User: How can a nanobody grip a surface where oily side chains sit among charged ones, covering the former without stranding the latter? The target is a bacterial DUF1499 domain-containing protein.

Target: MGLFSGSRPEGIGSRDGRLAPCKRTPNCVSSQADADKDAGHYVAPIRIEGRARDVWMALRSVLRSMPRVRLVTEGENYLHAECASRIMGFVDDAEFLLDEKARVIHVRSASRLGKSDFGVNRARAESIRSRLAAMTR

Starting nanobody: EVQLVESGGGLVQPGGSLRLSCTASGMTGDIYAIGWYRQAPGNQRELAATIAQDLPPAYADSVKGRFTISRDKNTVYLQMNSLKPEDTAVYYCHLGEELSSDYLEEYWGQGTQVTVSS

In silico complex, binder last:
Amino acid sequence: MGLFSGSRPEGIGSRDGRLAPCKRTPNCVSSQADADKDAGHYVAPIRIEGRARDVWMALRSVLRSMPRVRLVTEGENYLHAECASRIMGFVDDAEFLLDEKARVIHVRSASRLGKSDFGVNRARAESIRSRLAAMTR
Amino acid sequence: EVQLVESGGGLVQPGGSLRLSCTASGMTGDIYAIGWYRQAPGNQRELAATIAQDLPPAYADSVKGRFTISRDKNTVYLQMNSLKPEDTAVYYCHLGEELSSDYLEEYWGQGTQVTVSS
Repeated sequence: MGLFSGSRPEGIGSRDGRLAPCKRTPNCVSSQADADKDAGHYVAPIRIEGRARDVWMALRSVLRSMPRVRLVTEGENYLHAECASRIMGFVDDAEFLLDEKARVIHVRSASRLGKSDFGVNRARAESIRSRLAAMTR
Repeated sequence: EVQLVESGGGLVQPGGSLRLSCTASGMTGDIYAIGWYRQAPGNQRELAATIAQDLPPAYADSVKGRFTISRDKNTVYLQMNSLKPEDTAVYYCHLGEELSSDYLEEYWGQGTQVTVSS
């Protein structure tokens, strides 16, 4: 009996105000990637308008409302959700880090397996941004 | 086996429009994602637009508001409006086929040239 693929990666979490960097493969987006030198991995952070804690709580509500998204770690300034594909349950990890001083929520979304995500992680990050904007405005 | 048939490229003036299409056939699994990547001379291939699973379409920042991707069954379209010289590239149809819970197969079209030049 062995552990199957799809286990939670060891790099999940925040350290010193940063989420894990993306690996070289094009199956990850991060708002902490270099927008100019690493544009393929870059996605804009979620800008905070209004009270940071209200936006943070709205983010939790958005994630809870999304199909096949499960919150697995809920910290004061950090969220980790597992996101499964509709058909076969292919898993991506979405992470969020609140930076109240910078007035942003940093985001990282990455696939556990494969080399290419076919743009899925970017699509997820943008969908969450849009849903959150609709809730807070 | 899996075939991607592309059309719609060409030469246009700045500000013009083009519509690309790509039809996928021969799959034995389900479509995980289908969309368009582009490669300008001297650059790496980059995402332009994609439709993946039940998520809203995603776009590269450089094309947002100008390009619209849509899908009808196994055909994906890219409507490209307000074209700029920077959009000059070979556009490749890209298909991800979901064959199992831990295996995605990748397919690329032959590419179609889009040239935006006065």

Expert: It needs nonpolar packing alongside well-placed polar partners. At the start, binder Y32, A33, H94, L104 and E106 gather around target F118, while binder D54 and K64 form salt bridges with target R68 and E126. All structures and outcomes here are computed predictions, not experimental findings. Numbering runs sequentially along each chain rather than following an antibody scheme.

User: What does Q53->R/A58->L/S101->P do to the binder?

Expert: It ranks about the same, so the starting design stays. In CDR2, R53 trades a hydrogen bond to the target's R86 backbone for bonds to C83 and A84 and a salt bridge with D92, but approaches positive R124. Binder L58 covers more surface and P101 still touches target M88, while binder T50 loses its hydrogen bond. Gains and losses may cancel.

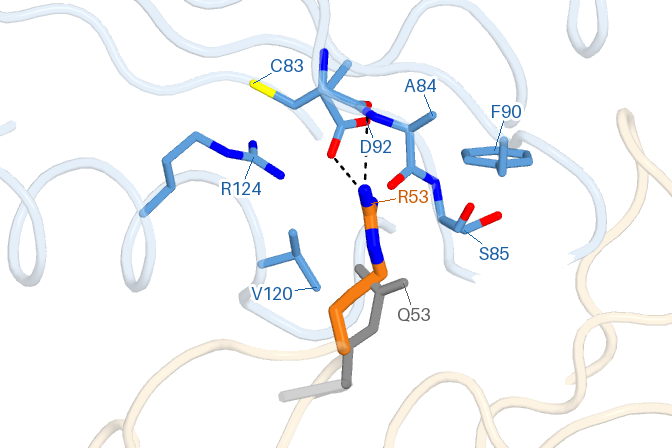
Q53->R near target D92 and R124, with the old side chain gray, the new one orange and the target blue. Throughout, dashed lines are the polar contacts of just the one model drawn; the description keeps to bonds found in a majority of the models.

User: And Y32->F/S101->V/D102->I?

Expert: Predicted affinity is essentially unchanged, and nothing is kept. Without its hydroxyl, CDR1 residue 32 leaves target S85 but stays against F118 and V120. In CDR3, V101 still meets target M88, while I102 gives up a hydrogen bond to target S5 and only grazes I87 and F90.

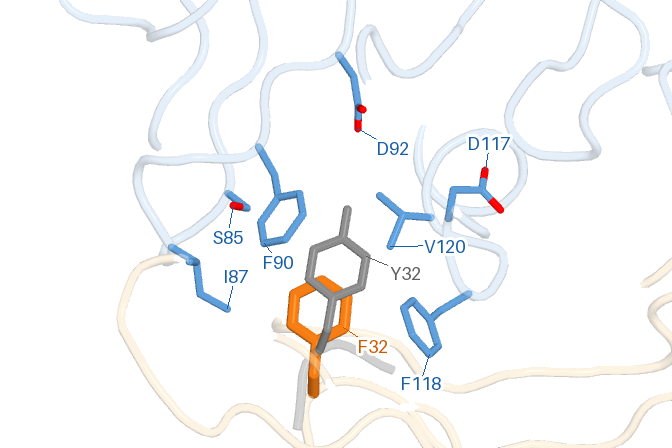
Y32->F beside target S85, F118 and V120.

User: What about Y32->D/D54->T/G96->Q/S101->T?

Expert: This candidate ranks far lower, with no reliable pose. It removes a ring beside target F118 and the acid paired with target R68. Either loss could matter, but the mutations cannot be judged separately.

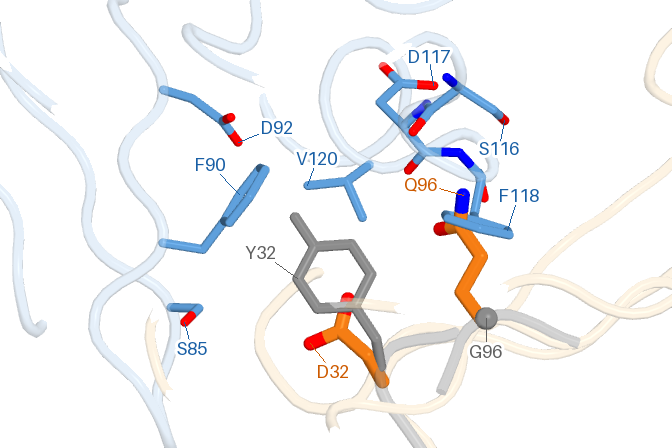
Y32->D/G96->Q laid onto the earlier pose, near target F118 and V120.

User: How does Q53->L/L55->R fare?

Expert: It is expected to hurt badly, and its placement is uncertain. Binder L55 normally rests on the target helix at A123 and R124, so an arginine there might be repelled. Binder L53 also cannot make glutamine's side-chain hydrogen bond.

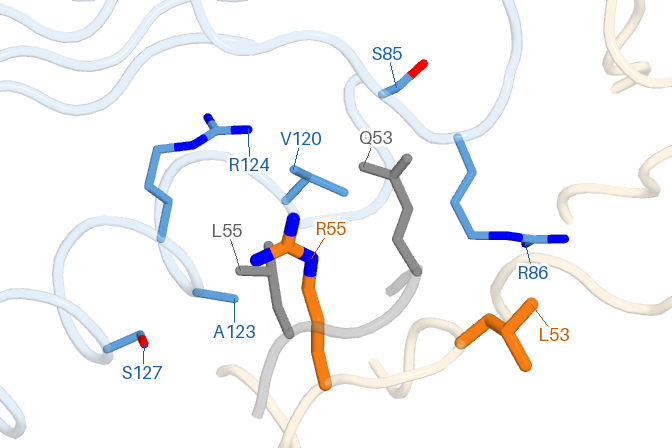
Q53->L/L55->R near target R86, A123 and R124.

User: And D54->G/G96->L/S101->M/E106->D?

Expert: The modelled interaction gets much weaker, and no dependable pose emerges. Glycine cannot pair with target R68, and binder positions 96 and 106 both change size beside target F118. These are possible causes only.

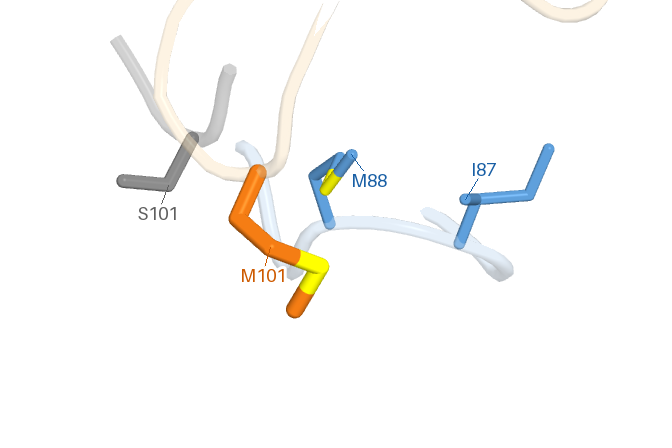
S101->M overlaid on the earlier pose beside target I87 and M88.

User: What happens with Y32->L/D54->E/L55->N/A58->H?

Expert: Predicted affinity decreases sharply, with no trustworthy structure to explain it. The binder loses an aromatic ring beside target F118, and the nonpolar residues facing target A123 turn polar, which may spoil packing.

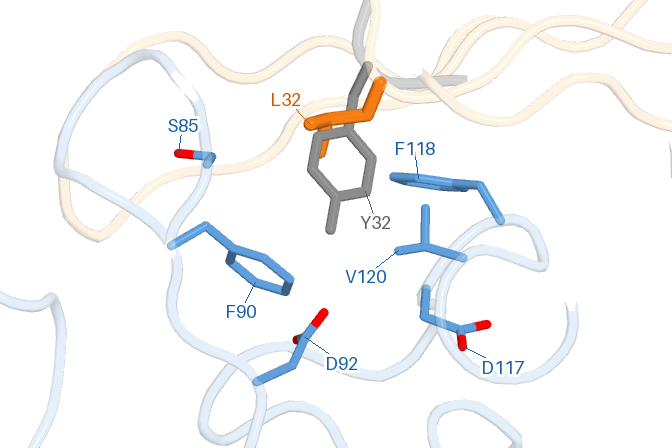
Y32->L near target F90, F118 and V120.

User: What about D30->T/Y32->E?

Expert: It ranks level with the start, which remains the best design so far. Binder T30 lets go of target I87, and binder E32 keeps F118 but loses S85 and V120 on the target. The contacts do not explain this tolerance, though it suggests that position 32 can manage without a ring.

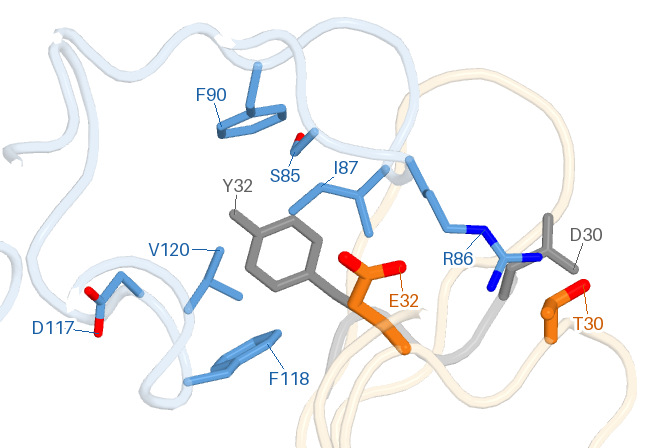
D30->T/Y32->E near target I87 and F118.

User: And Y32->F/Q53->S/L104->V?

Expert: This ranks higher and becomes the best design so far. The pose shifts, putting binder F32 against target I87 as well as F118 and V120. In CDR3, V104 exchanges target F90 for I87, which binder E98 now also touches. Binder S53 makes no steady contact. Better coverage of nonpolar I87 may be the benefit, but no single mutation can claim it.

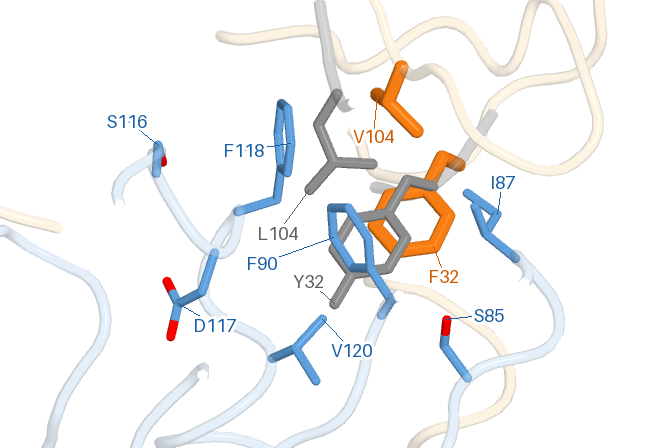
Y32->F/L104->V around target I87, F90 and F118.

User: What does A52->N/D54->E do on that background?

Expert: The modelled interaction gets stronger, and both mutations carry forward. Binder N52 only brushes target A123. Binder E54, a methylene longer than aspartate, keeps the salt bridge to target R68 and adds hydrogen bonds to S85 and the R86 backbone. Its reach plausibly helps here, although the same mutation is part of an earlier candidate that ranks far lower.

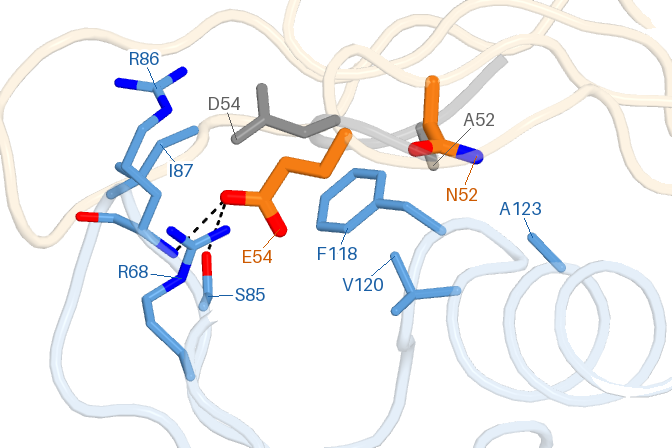
A52->N/D54->E near target R68, S85, R86 and A123.

User: How about L55->Q/E98->M/Y103->L?

Expert: It ranks far below the best design so far. Binder Q55 retains target A123 but loses R124, perhaps because a polar amide fits the helix less well than leucine. Binder M98 still touches target I87, L103 hardly reaches it, and binder E106 loses a hydrogen bond to target S116.

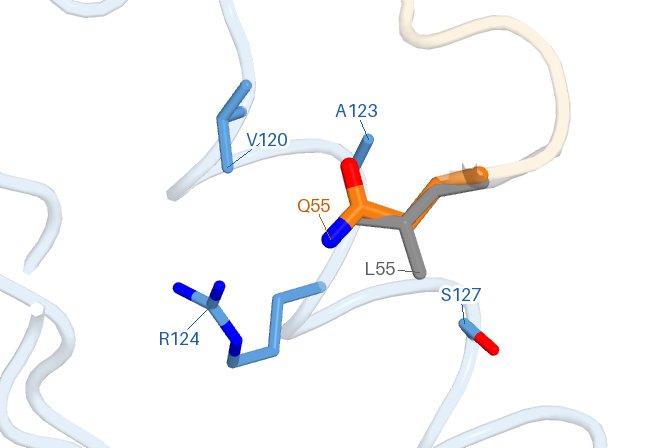
L55->Q beside target A123 and R124.

User: And E54->D/A58->Y?

Expert: Predicted affinity decreases greatly. Binder D54 still pairs with target R68 but loses S85, while the bulky Y58 extends to target E126. The pose shifts, and binder F32 comes off target I87. The shorter acid, the larger ring or both could be responsible.

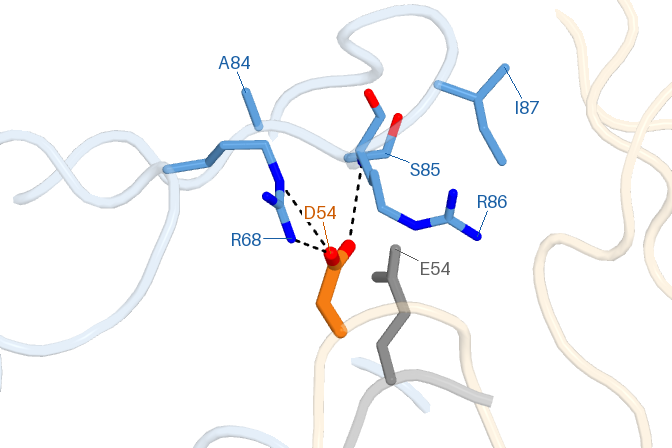
E54->D near target R68, S85 and R86.

User: What does A58->I/D102->W/Y103->R do?

Expert: It is expected to hurt considerably. Binder I58 swaps target R122 for G119, W102 settles on target M88, and R103 scarcely touches target I87. Meanwhile binder F32 loses target V120, and E54 loses its bond to the target's R86 backbone. Added bulk may disturb the fit, but the cause is unclear.

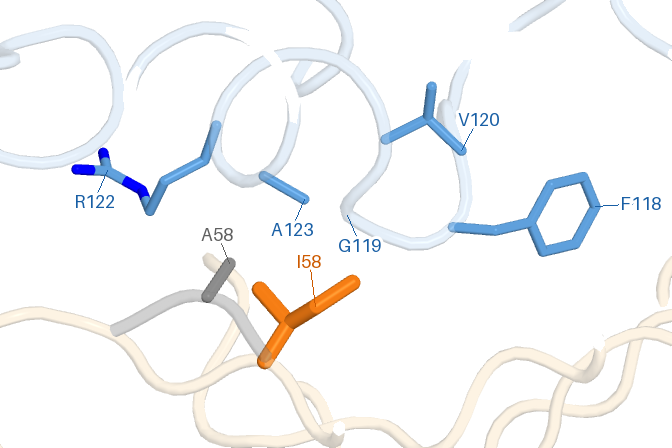
A58->I beside target G119, R122 and A123.

User: And L55->R/S101->K/Y103->R?

Expert: The modelled interaction gets far weaker. Binder R55 lies close to target R124, and binder K101 keeps its backbone bond to target M88 but approaches R86. Repulsion between positive charges is a reasonable inference, despite a new salt bridge from binder E98 to target R86.

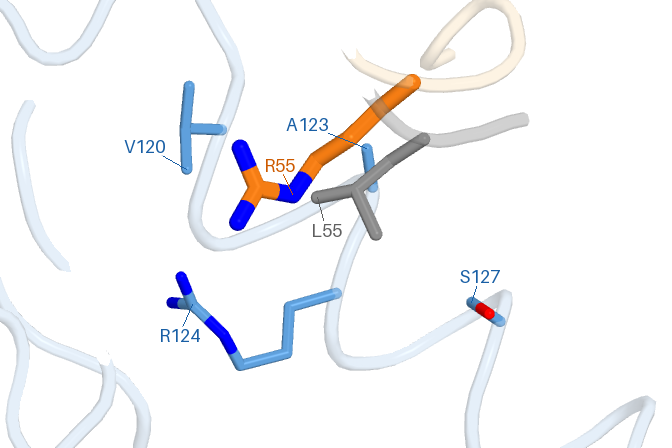
L55->R near target V120, A123 and R124.

User: What about G96->Y/Y103->R?

Expert: This candidate ranks much lower and cannot be placed with confidence. Binder G96 lies at the edge of target F118, where a large ring may not fit. However, every candidate with Y103->R ranks far lower, so the arginine is also suspect.

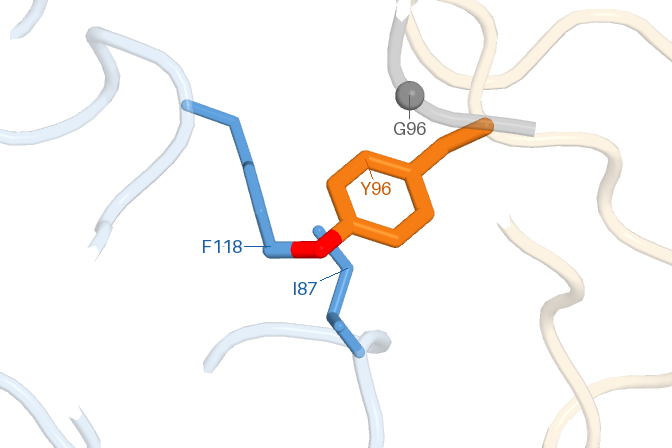
G96->Y beside target I87 and F118.

User: How does I34->V/Y59->F/Y103->G/V104->W fare?

Expert: Predicted affinity increases, making this the best design so far. Where binder V104 touches only target F118, W104 spans I87, M88, F90 and F118. Binder V34 and F59 make marginal contact, and G103 has no steady partner. Framework Y37 gains a hydrogen bond to the target's F118 backbone. A broad indole covering the nonpolar cluster is the likeliest explanation, though it is not tested alone.

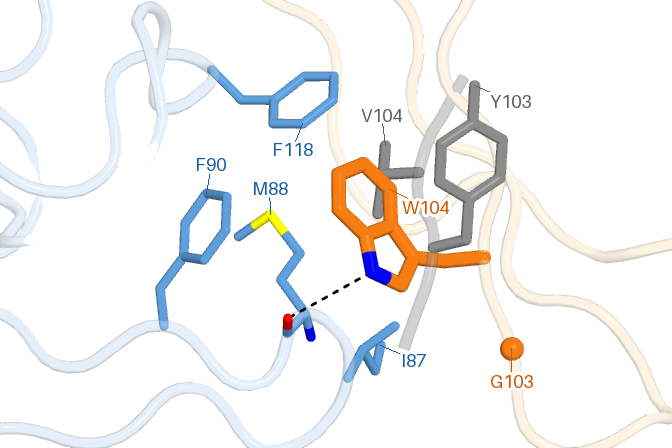
Y103->G/V104->W near target I87, M88, F90 and F118.

User: And E54->Y/L95->Y/E98->D?

Expert: It is expected to hurt severely and gives no reliable pose. In the best design so far, binder E54 pairs with target R68 and R86, and binder E98 also pairs with R86. Removing one acid and shortening the other may break that network, while Y95 adds bulk near target F118.

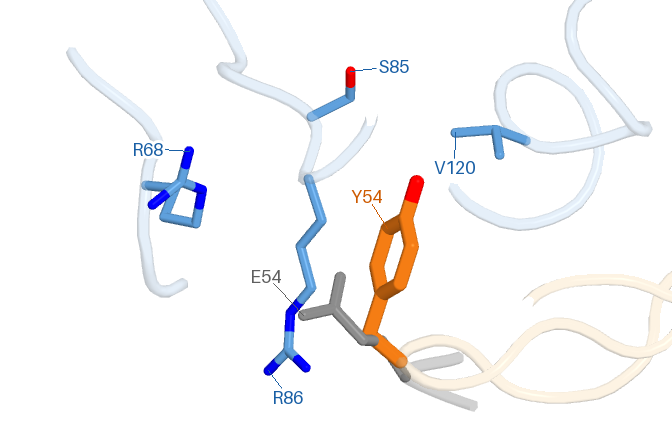
E54->Y near target R68 and R86.

User: Which design is best overall, and what does this target want?

Expert: The best carries Y32->F/I34->V/A52->N/Q53->S/D54->E/Y59->F/Y103->G/L104->W. It ranks far higher than the start, with a confidently predicted interface.

Final nanobody: EVQLVESGGGLVQPGGSLRLSCTASGMTGDIFAVGWYRQAPGNQRELAATINSELPPAFADSVKGRFTISRDKNTVYLQMNSLKPEDTAVYYCHLGEELSSDGWEEYWGQGTQVTVSS

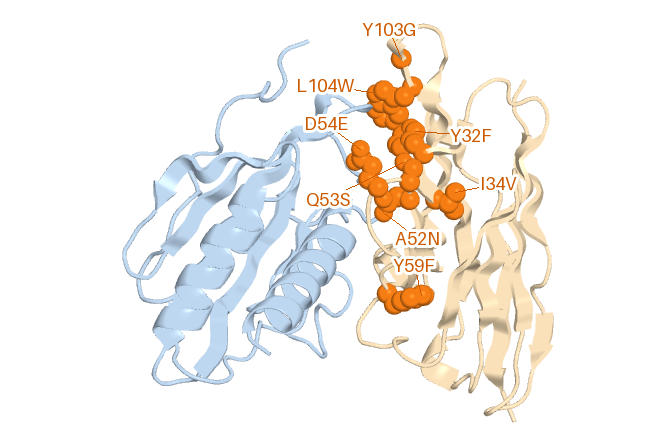
The final complex, with the target pale blue, the binder pale orange and side chains that differ from the start as orange spheres.

The predictions favor broad nonpolar cover over target I87, M88, F90 and F118, supplied by binder W104 and F32, with A33, H94 and E106 also surrounding F118. Binder Y37 and T50 hydrogen-bond to the target backbone there. They favor glutamates at binder 54 and 98, facing the target's R68 and R86 patch, while binder K64 keeps its salt bridge to target E126. Against the target helix at R122, A123 and R124, the preferred binder residues remain leucine at 55 and a small alanine at 58.

They disfavor candidates that add positive charge near target R86 and R124, remove the acid at binder 54, make 55 polar, enlarge G96 or put arginine at 103. Because the mutations come in groups, each of these preferences is an inference.